User: One phenylalanine catches my eye on this target, a HEAT repeat-containing protein from Paenibacillaceae: a greasy ring on a helix, within a nanobody's reach. Here is the target, possibly one domain of the full protein: MTSREDEIDDAVMDLSKFDDDQVIQILMKVANDVSFDYMIRASAGESLAEIWLRTSSIDFIQLGSLSEVALNEALSLIKSKRISWYKTFLELFPLKVV
And here is the starting nanobody: EVQLVESGGGLVQPGGSLRLSCAASGFTVSDYLLAWFRQAPGKEREGVSGIYPSDGRTYYADSVKGRFTISSDNAKNTVYLQMNSLRPEDTAVYYCARTNDDPDDDDEPVDPFYWGKGTLVTVSS

Computed backbone of the complex, before any changes:
């Protein structure tokens, strides 16, 4: 990962401190844009999960639309912090879990 | 009390159509994710489709994409599943479900969903 990519990754991680719809939309776009390095996409998934956990307001359809690397990162955090959401996702999207 | 009452199941020939209804009470559908599941004899229950009635975003299992359409009528507090081009493998009991948003606690495991009683769909010639 380059120095510029490290700066982008840091910015993506810092977005988890906000919770407005524009931030959610930015994170969703980054998580699903293959032009970003996979670590940046993973960080976007983690930041989305952090926002949802902090606000107690998850969007299961958005979660299910994440690219594989972002989804795995988000699910890892959700599993550790709120197992009921993890189980709900498994019921809704059984073919997406690896 | 949260209740989900499915209706509209029945016997239909392959290639036919059915429309299922899920009448909700005890909550407002636009506050939650609503989903249809199905369980065929001898198989695990599987997700079919879901909707956030608040903004109309939907999800479909790959096996039903292009044939099934989920929708809501928020004024009637009701969710629908329009099933077209039905196949024998669609034969199942169809359940309406709402996510259970209760927080985790120590008292007992909560079911991830509130479930209806189901409606039987049989696709057979």
That ring is Phe60. What meets it?

Reply: In the starting model, two binder residues do. Tyr52 in CDR2 makes a side-chain hydrogen bond to Phe60's backbone, and Thr99 in CDR3 packs against it. Nearby are the target's greasy Ile61 and Leu92, its acidic Asp59 and Glu91, and its basic Arg82 and Lys87. Binder numbers simply count along the chain, not by an antibody scheme. Everything here, poses and binding effects alike, is calculated; none of it has been measured.

User: Should I expect R57G/D104N, in CDR2 and CDR3, to boost predicted binding?

Reply: No, expect a steep predicted decline, so the parent sequence stays. Arg57 forms a salt bridge with the target's Asp59, while Asp104 packs on Ser84 and hydrogen-bonds to it and to the backbone of Ile83 and Ser84. The model finds no settled position for Gly57 or Asn104. Both mutations remove a charge, but nothing shows which one matters more.

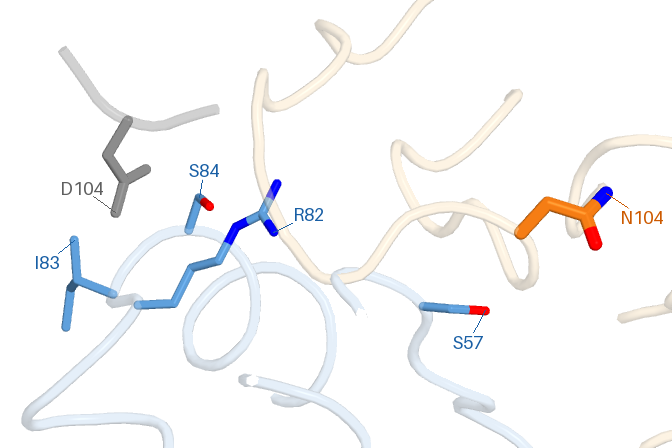
Close-up of D104N, laid onto the earlier design's pose, with the old side chain in gray, the new one in orange and target residues including Arg82, Ile83 and Ser84 in blue. Each close-up shows one of several predicted models, with close polar atoms joined by dashes; the text goes by what most predictions agree on, which may be fewer bonds.

User: P103A/P112R, both in CDR3: keep or toss, going by predicted binding?

Reply: Keep; predicted binding improves, and this becomes the parent sequence. Pro112 packs on the target's Lys87 and Thr88. Arg112 packs on Ser84 and Lys87 and forms a salt bridge with Glu91, although it also sits near Lys87's like charge. Residue 103 makes only slight contact either way. Some contacts disappear, including Thr99's packing on Phe60. The new salt bridge probably helps offset that, but the two mutations aren't separated.

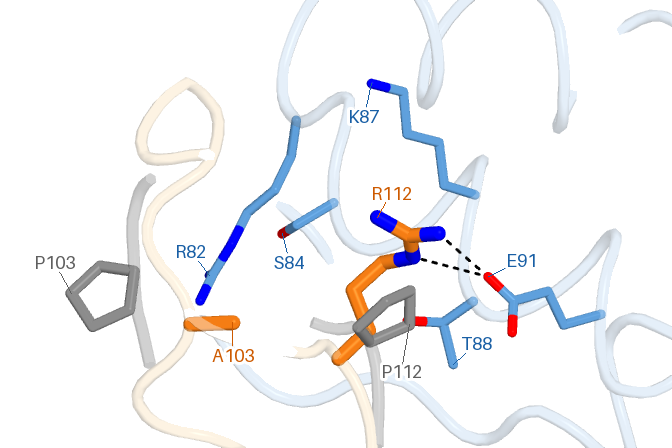
Close-up of P112R and P103A beside the target's Ser84, Lys87 and Glu91.

User: Is it true that D105P/R112N, also in CDR3, would leave predicted binding unaffected?

Reply: No, it would drop, so this design is set aside. Asp105 packs on Arg82 and Ile83, with a salt bridge to Arg82 and a hydrogen bond to Ser84. Pro105 only grazes Ile83 and Lys87. Asn112 likewise keeps only faint contacts and loses the salt bridge with Glu91. Both mutations remove a charged partner, which likely hurts, though their shares are unknown.

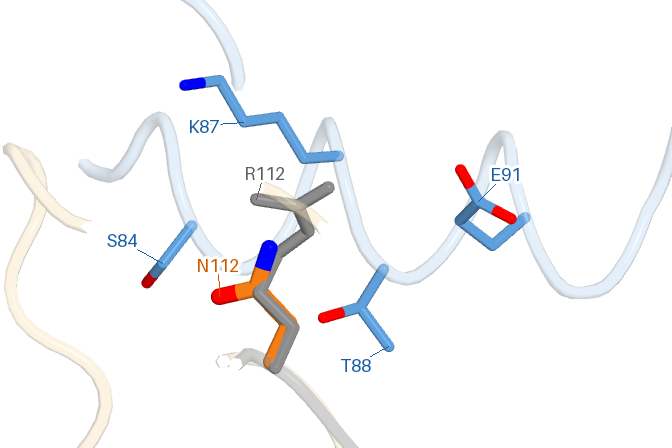
Close-up of R112N near the target's Ser84, Lys87, Thr88 and Glu91.

User: What's the effect of A103L on predicted binding?

Reply: Neutral, so the parent sequence is kept. Ala103 lightly touches the target's Ser84, and Leu103 lightly touches Arg82 and Ser84. Asp105 gains a side-chain hydrogen bond to Ile83's backbone. The larger side chain finds no firm packing, which may be why it adds nothing.

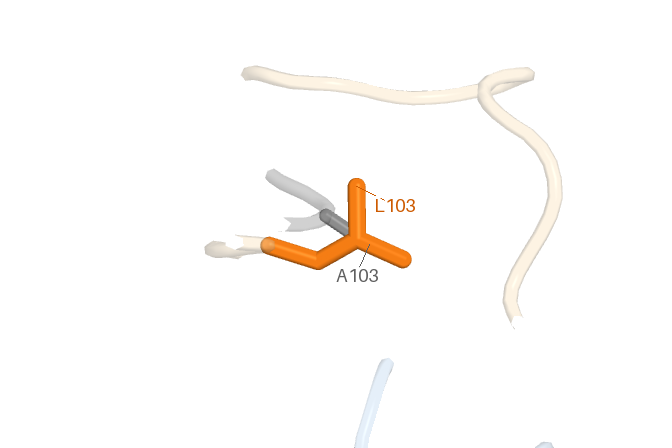
Close-up of A103L, where no target residue lies close enough to be drawn.

User: A basic question: what does Y52H/Y59W, in CDR2, do to predicted affinity?

Reply: It reduces it, and the parent sequence stands. Tyr52 packs on the target's Asp59 and Ile61 and hydrogen-bonds to Phe60's backbone. His52 keeps the packing but bonds to Asp59 instead. Tyr59 packs on Ile61, Leu92 and Phe93 and bonds to Leu92's backbone; Trp59 keeps only the packing on Leu92 and Phe93. The lost tyrosine hydrogen bonds are a plausible cause, shared between two mutations.

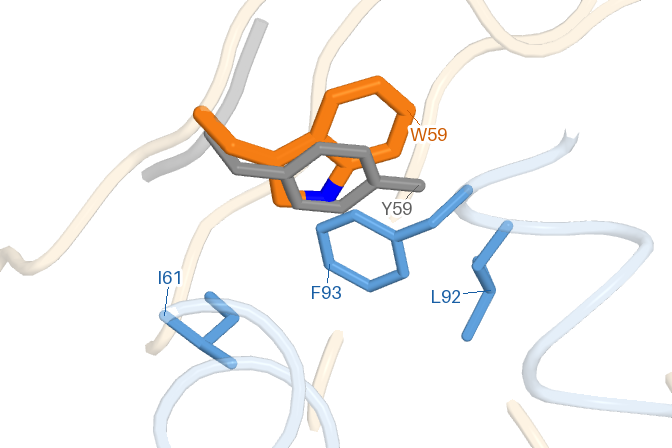
Close-up of Y59W with the target's Ile61, Leu92 and Phe93.

User: Should I expect D101Y/R112E, in CDR3, to boost predicted binding?

Reply: No, expect a large predicted loss; the parent sequence remains. Asp101 only brushes the target's Arg82, while Arg112 holds its salt bridge with Glu91. Neither replacement settles in the model. Glu112 would bring a negative charge towards Glu91's own, a likely problem, but Tyr101's part can't be judged.

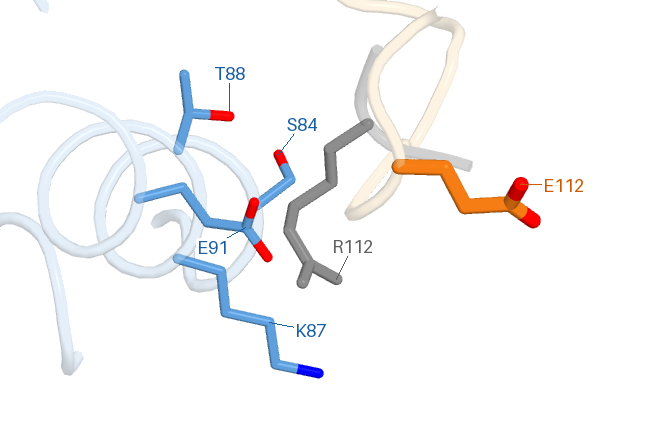
Close-up of R112E near the target's Lys87 and Glu91.

User: L33E/D104T, in CDR1 and CDR3: keep or toss on predicted binding?

Reply: Toss; predicted binding falls sharply. Leu33 packs on the target's Phe60, Ile61 and Leu92, whereas Asp104 now only skims Ser84. Neither new residue has a reliable placement. A charged glutamate suits that greasy patch poorly, so it may carry much of the harm, though the pair doesn't prove it.

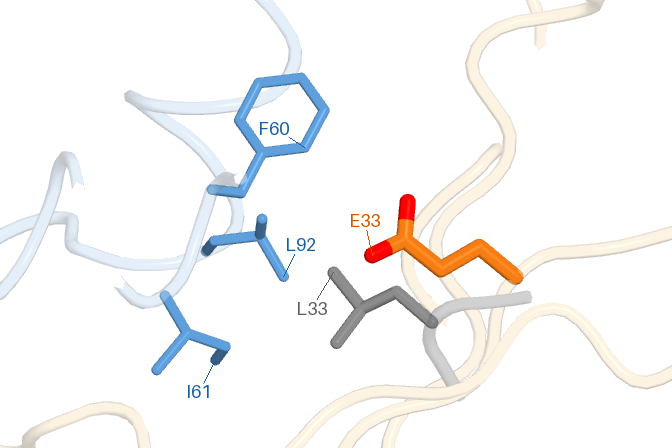
Close-up of L33E against the target's Phe60, Ile61 and Leu92.

User: Is it true that F113I, in CDR3, would leave predicted binding unaffected?

Reply: No, it would drop a long way, so Phe113 stays. It packs on the target's Thr88, Glu91 and Leu92, and the model can't place Ile113 with confidence. Isoleucine is greasy too, but smaller and without an aromatic ring, so it may not fill the same space. This mutation is alone, so the predicted loss is its own.

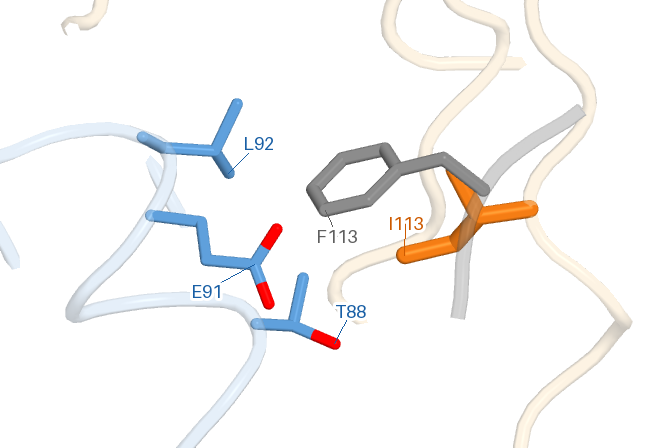
Close-up of F113I, laid onto the earlier design's pose, beside the target's Thr88, Glu91 and Leu92.

User: What's the effect of L33I/T99S, in CDR1 and CDR3, on predicted binding?

Reply: Negative, and strongly so; the parent sequence holds. Leu33 packs on the target's Phe60, Ile61 and Leu92, and Thr99 lightly touches Phe60 and Thr88. Both swaps look mild on paper, yet neither new residue settles. The contacts don't explain so large a predicted loss.

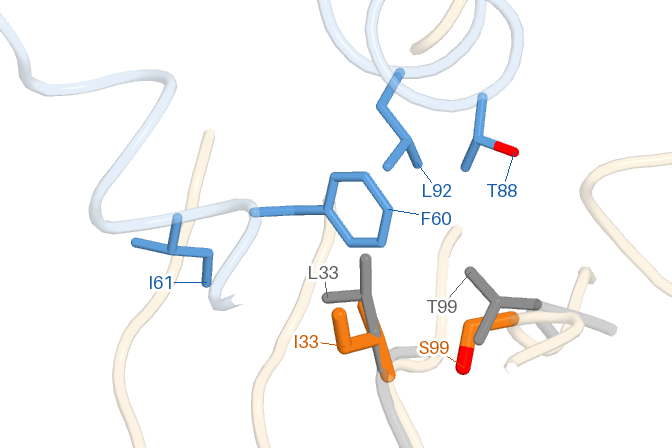
Close-up of L33I and T99S, laid onto the earlier design's pose, with the target's Phe60, Ile61 and Leu92.

User: Sorry if this is obvious, but what does D101I, in CDR3, do to predicted affinity?

Reply: It raises it, and Ile101 joins the parent sequence. Asp101 barely reaches the target's Arg82. Ile101 packs on Phe60 and Trp85, while its backbone hydrogen-bonds to Arg82 and Trp85. Thr99 also packs on Phe60 again. A greasy side chain probably suits those two aromatic residues better than a charged one, and here the mutation acts alone.

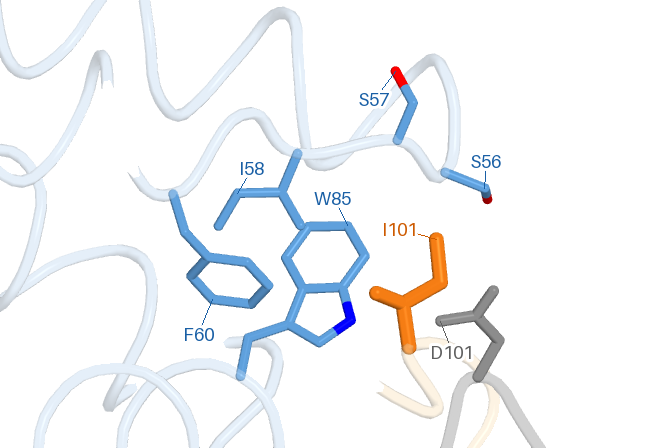
Close-up of D101I with target residues including Ile58, Phe60 and Trp85.

User: Should I expect L33A/R57W, in CDR1 and CDR2, to boost predicted binding?

Reply: No, expect a severe predicted decline; the parent sequence stays. The binder adopts a different pose. Ala33 merely touches the target's Asp59 and Ile61, where Leu33 packs on Phe60, Ile61 and Leu92. Arg57's salt bridge with Asp59 gives way to Trp57 packing on Met28. Alanine's small size likely costs greasy contact, but the shifted pose blurs each mutation's role.

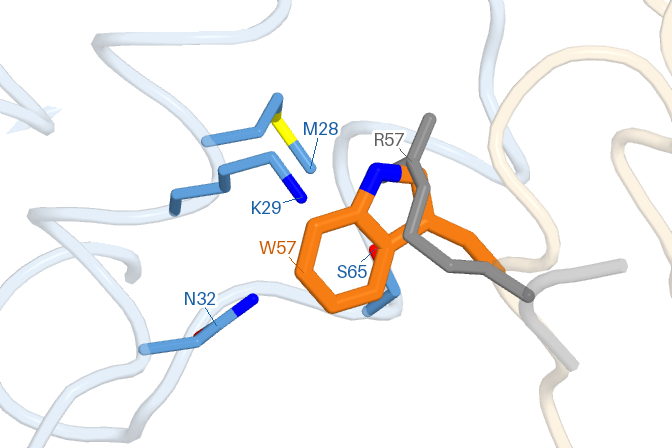
Close-up of R57W near the target's Met28, Lys29, Asn32 and Ser65, with the old binder laid onto the new pose.

User: G50V/Y59R, both in CDR2: keep or toss, by predicted binding?

Reply: Toss; predicted binding worsens greatly. Gly50 just touches the target's Ile61, and Tyr59 packs on Ile61, Leu92 and Phe93. Neither replacement finds a dependable position. Arginine swaps an aromatic ring for a charge among greasy neighbors, a likely handicap, but valine's added bulk could matter too.

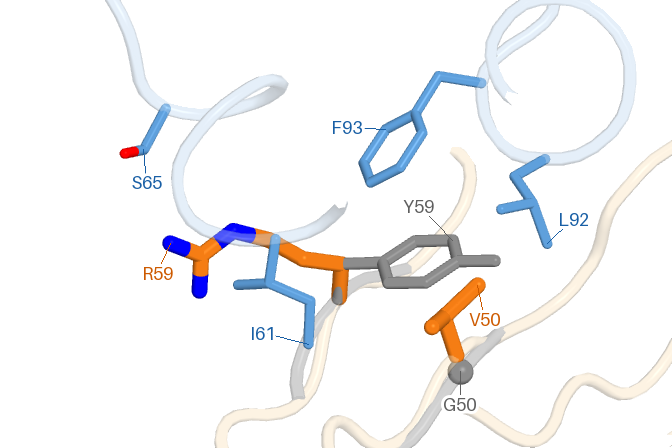
Close-up of Y59R and G50V, laid onto the earlier design's pose, with the target's Ile61, Leu92 and Phe93.

User: Is it true that T58S/T99V, in CDR2 and CDR3, would leave predicted binding unaffected?

Reply: No, it would rise, and both mutations are carried forward. Residue 58 only touches the target's Ile61 before and after. Thr99 packs on Phe60; Val99 packs on Phe60 and Leu92. Elsewhere, Leu33 loses its packing on Ile61 and Ile101 its packing on Trp85. Valine's greasier side chain plausibly helps, though Ser58's share isn't isolated.

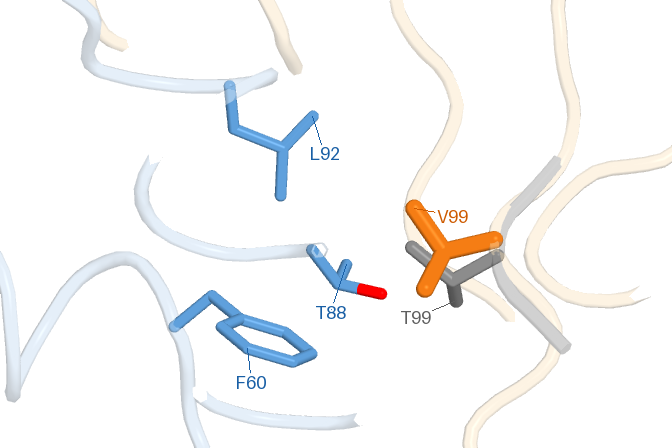
Close-up of T99V beside the target's Phe60, Thr88 and Leu92.

User: What's the effect of R57S/V110S, in CDR2 and CDR3, on predicted binding?

Reply: Neutral, so the parent sequence is unchanged. Ser57 gives up the salt bridge with the target's Asp59 for a light touch on Ile61, and residue 110 has no lasting target contact either way. Leu33 regains packing on Ile61 while Ile101 loses it on Phe60. That salt bridge therefore seems dispensable here, at least alongside V110S.

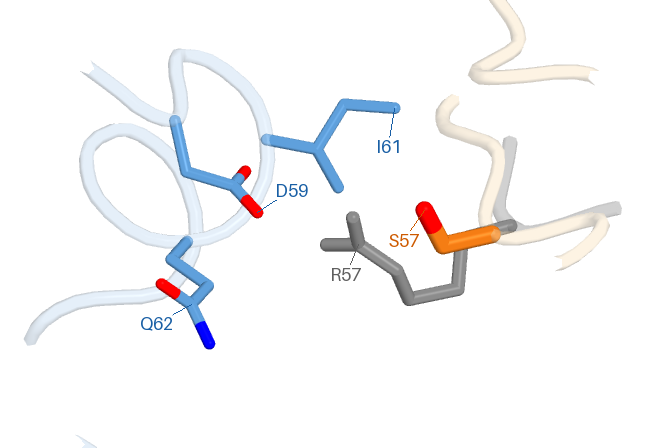
Close-up of R57S near the target's Asp59, Ile61 and Gln62.

User: And what does L33W, in CDR1, do to predicted affinity?

Reply: It cuts it heavily; Leu33 remains. Leu33 packs on the target's Phe60 and Leu92, while Trp33 packs on Asp59, Phe60 and Ile61. Tyr52 loses its packing on Asp59 and Ile61 and its hydrogen bond to Phe60's backbone. Asp102 gains a salt bridge with Arg82, evidently not enough. Tryptophan's bulk probably crowds Tyr52 out.

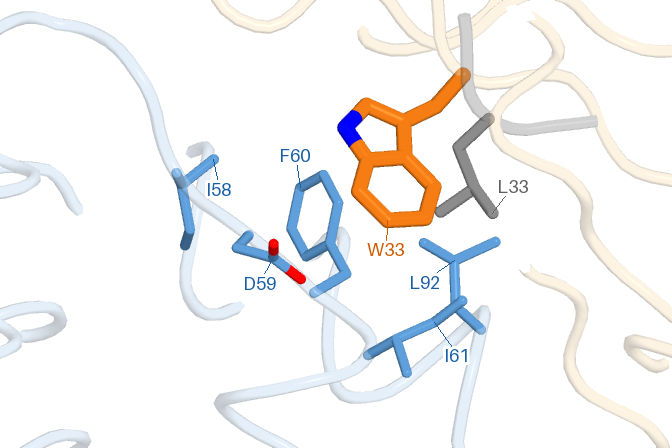
Close-up of L33W with target residues including Asp59, Phe60, Ile61 and Leu92.

User: Should I expect D104S, in CDR3, to boost predicted binding?

Reply: No, expect no real change, and the parent sequence stays. Both Asp104 and Ser104 make only slight contact with the target's Ser84. Asp105 gains a hydrogen bond to Ser84's backbone, while Ile101 loses its packing on Phe60. With so little contact at 104, its charge seems to matter little here.

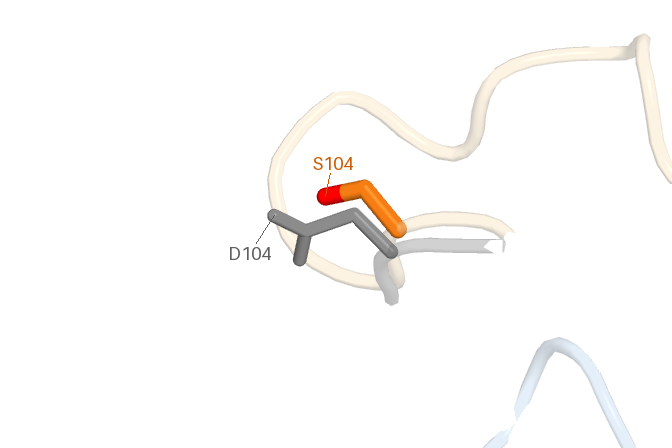
Close-up of D104S, where no target residue lies close enough to be drawn.

User: R112T/F113R, side by side in CDR3: keep or toss on predicted binding?

Reply: Toss; the predicted drop is large. Arg112 packs on the target's Ser84 and Lys87, hydrogen-bonds to Thr88 and pairs with Glu91. Phe113 packs on Thr88, Glu91 and Leu92. Their replacements hold no lasting contact. Arg45 and Gly47 in the framework pick up Glu91 instead, without making up the predicted loss. Losing both the charge at 112 and the ring at 113 likely hurts.

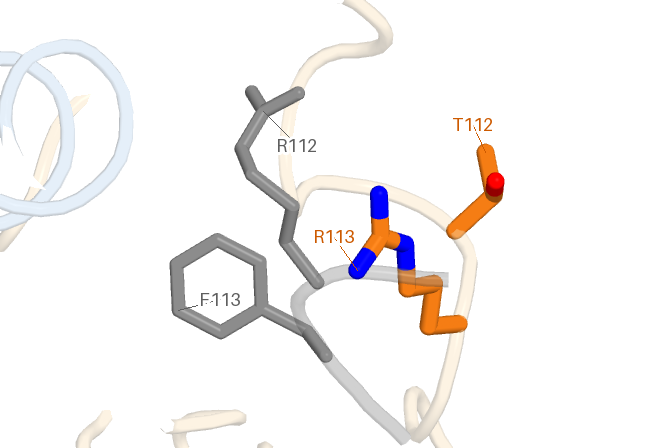
Close-up of R112T and F113R, with the old binder laid onto the new pose and no target residue close enough to be drawn.

User: So which sequence comes out on top?

Reply: The one carrying P103A/P112R, D101I and T58S/T99V, predicted to bind far better than the starting nanobody: EVQLVESGGGLVQPGGSLRLSCAASGFTVSDYLLAWFRQAPGKEREGVSGIYPSDGRSYYADSVKGRFTISSDNAKNTVYLQMNSLRPEDTAVYYCARVNIDADDDDEPVDRFYWGKGTLVTVSS

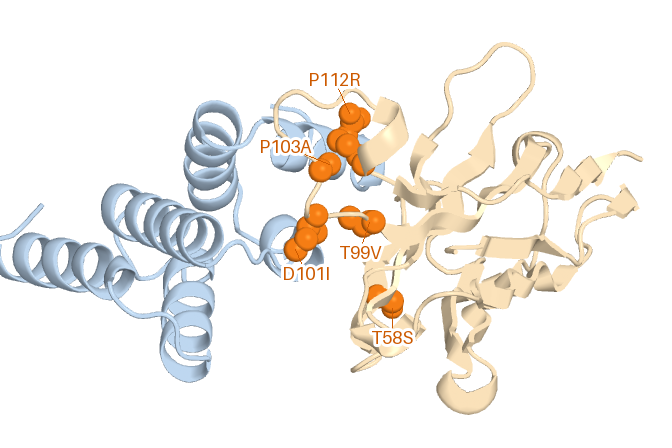
The whole final complex, with the target in pale blue, the binder in pale orange and the side chains changed from the start as orange spheres.

User: What does this target want from a binder, then?

Reply: The predictions favor a greasy center with well-placed polar contacts around it. Leu33 and Phe113 look least replaceable: L33W and F113I each fail alone, and every paired change at either position also does badly. Ile101 suits Phe60 and Trp85, and Val99 probably adds to that patch, though it arrives with T58S.

At 112, an arginine facing Glu91 is favored. It arrives with P103A, and its replacements by asparagine, glutamate and threonine all fare worse, though always beside another mutation. Tyrosines at 52 and 59 also look worth keeping, with the same caution.

Positions 103 and 104 tolerate the single changes A103L and D104S, and 57 accepts serine alongside V110S. The early failure of R57G/D104N remains unexplained. What the predictions advise against is charge or excess bulk at 33, loss of the aromatic ring at 113, and an acidic residue at 112 facing Glu91.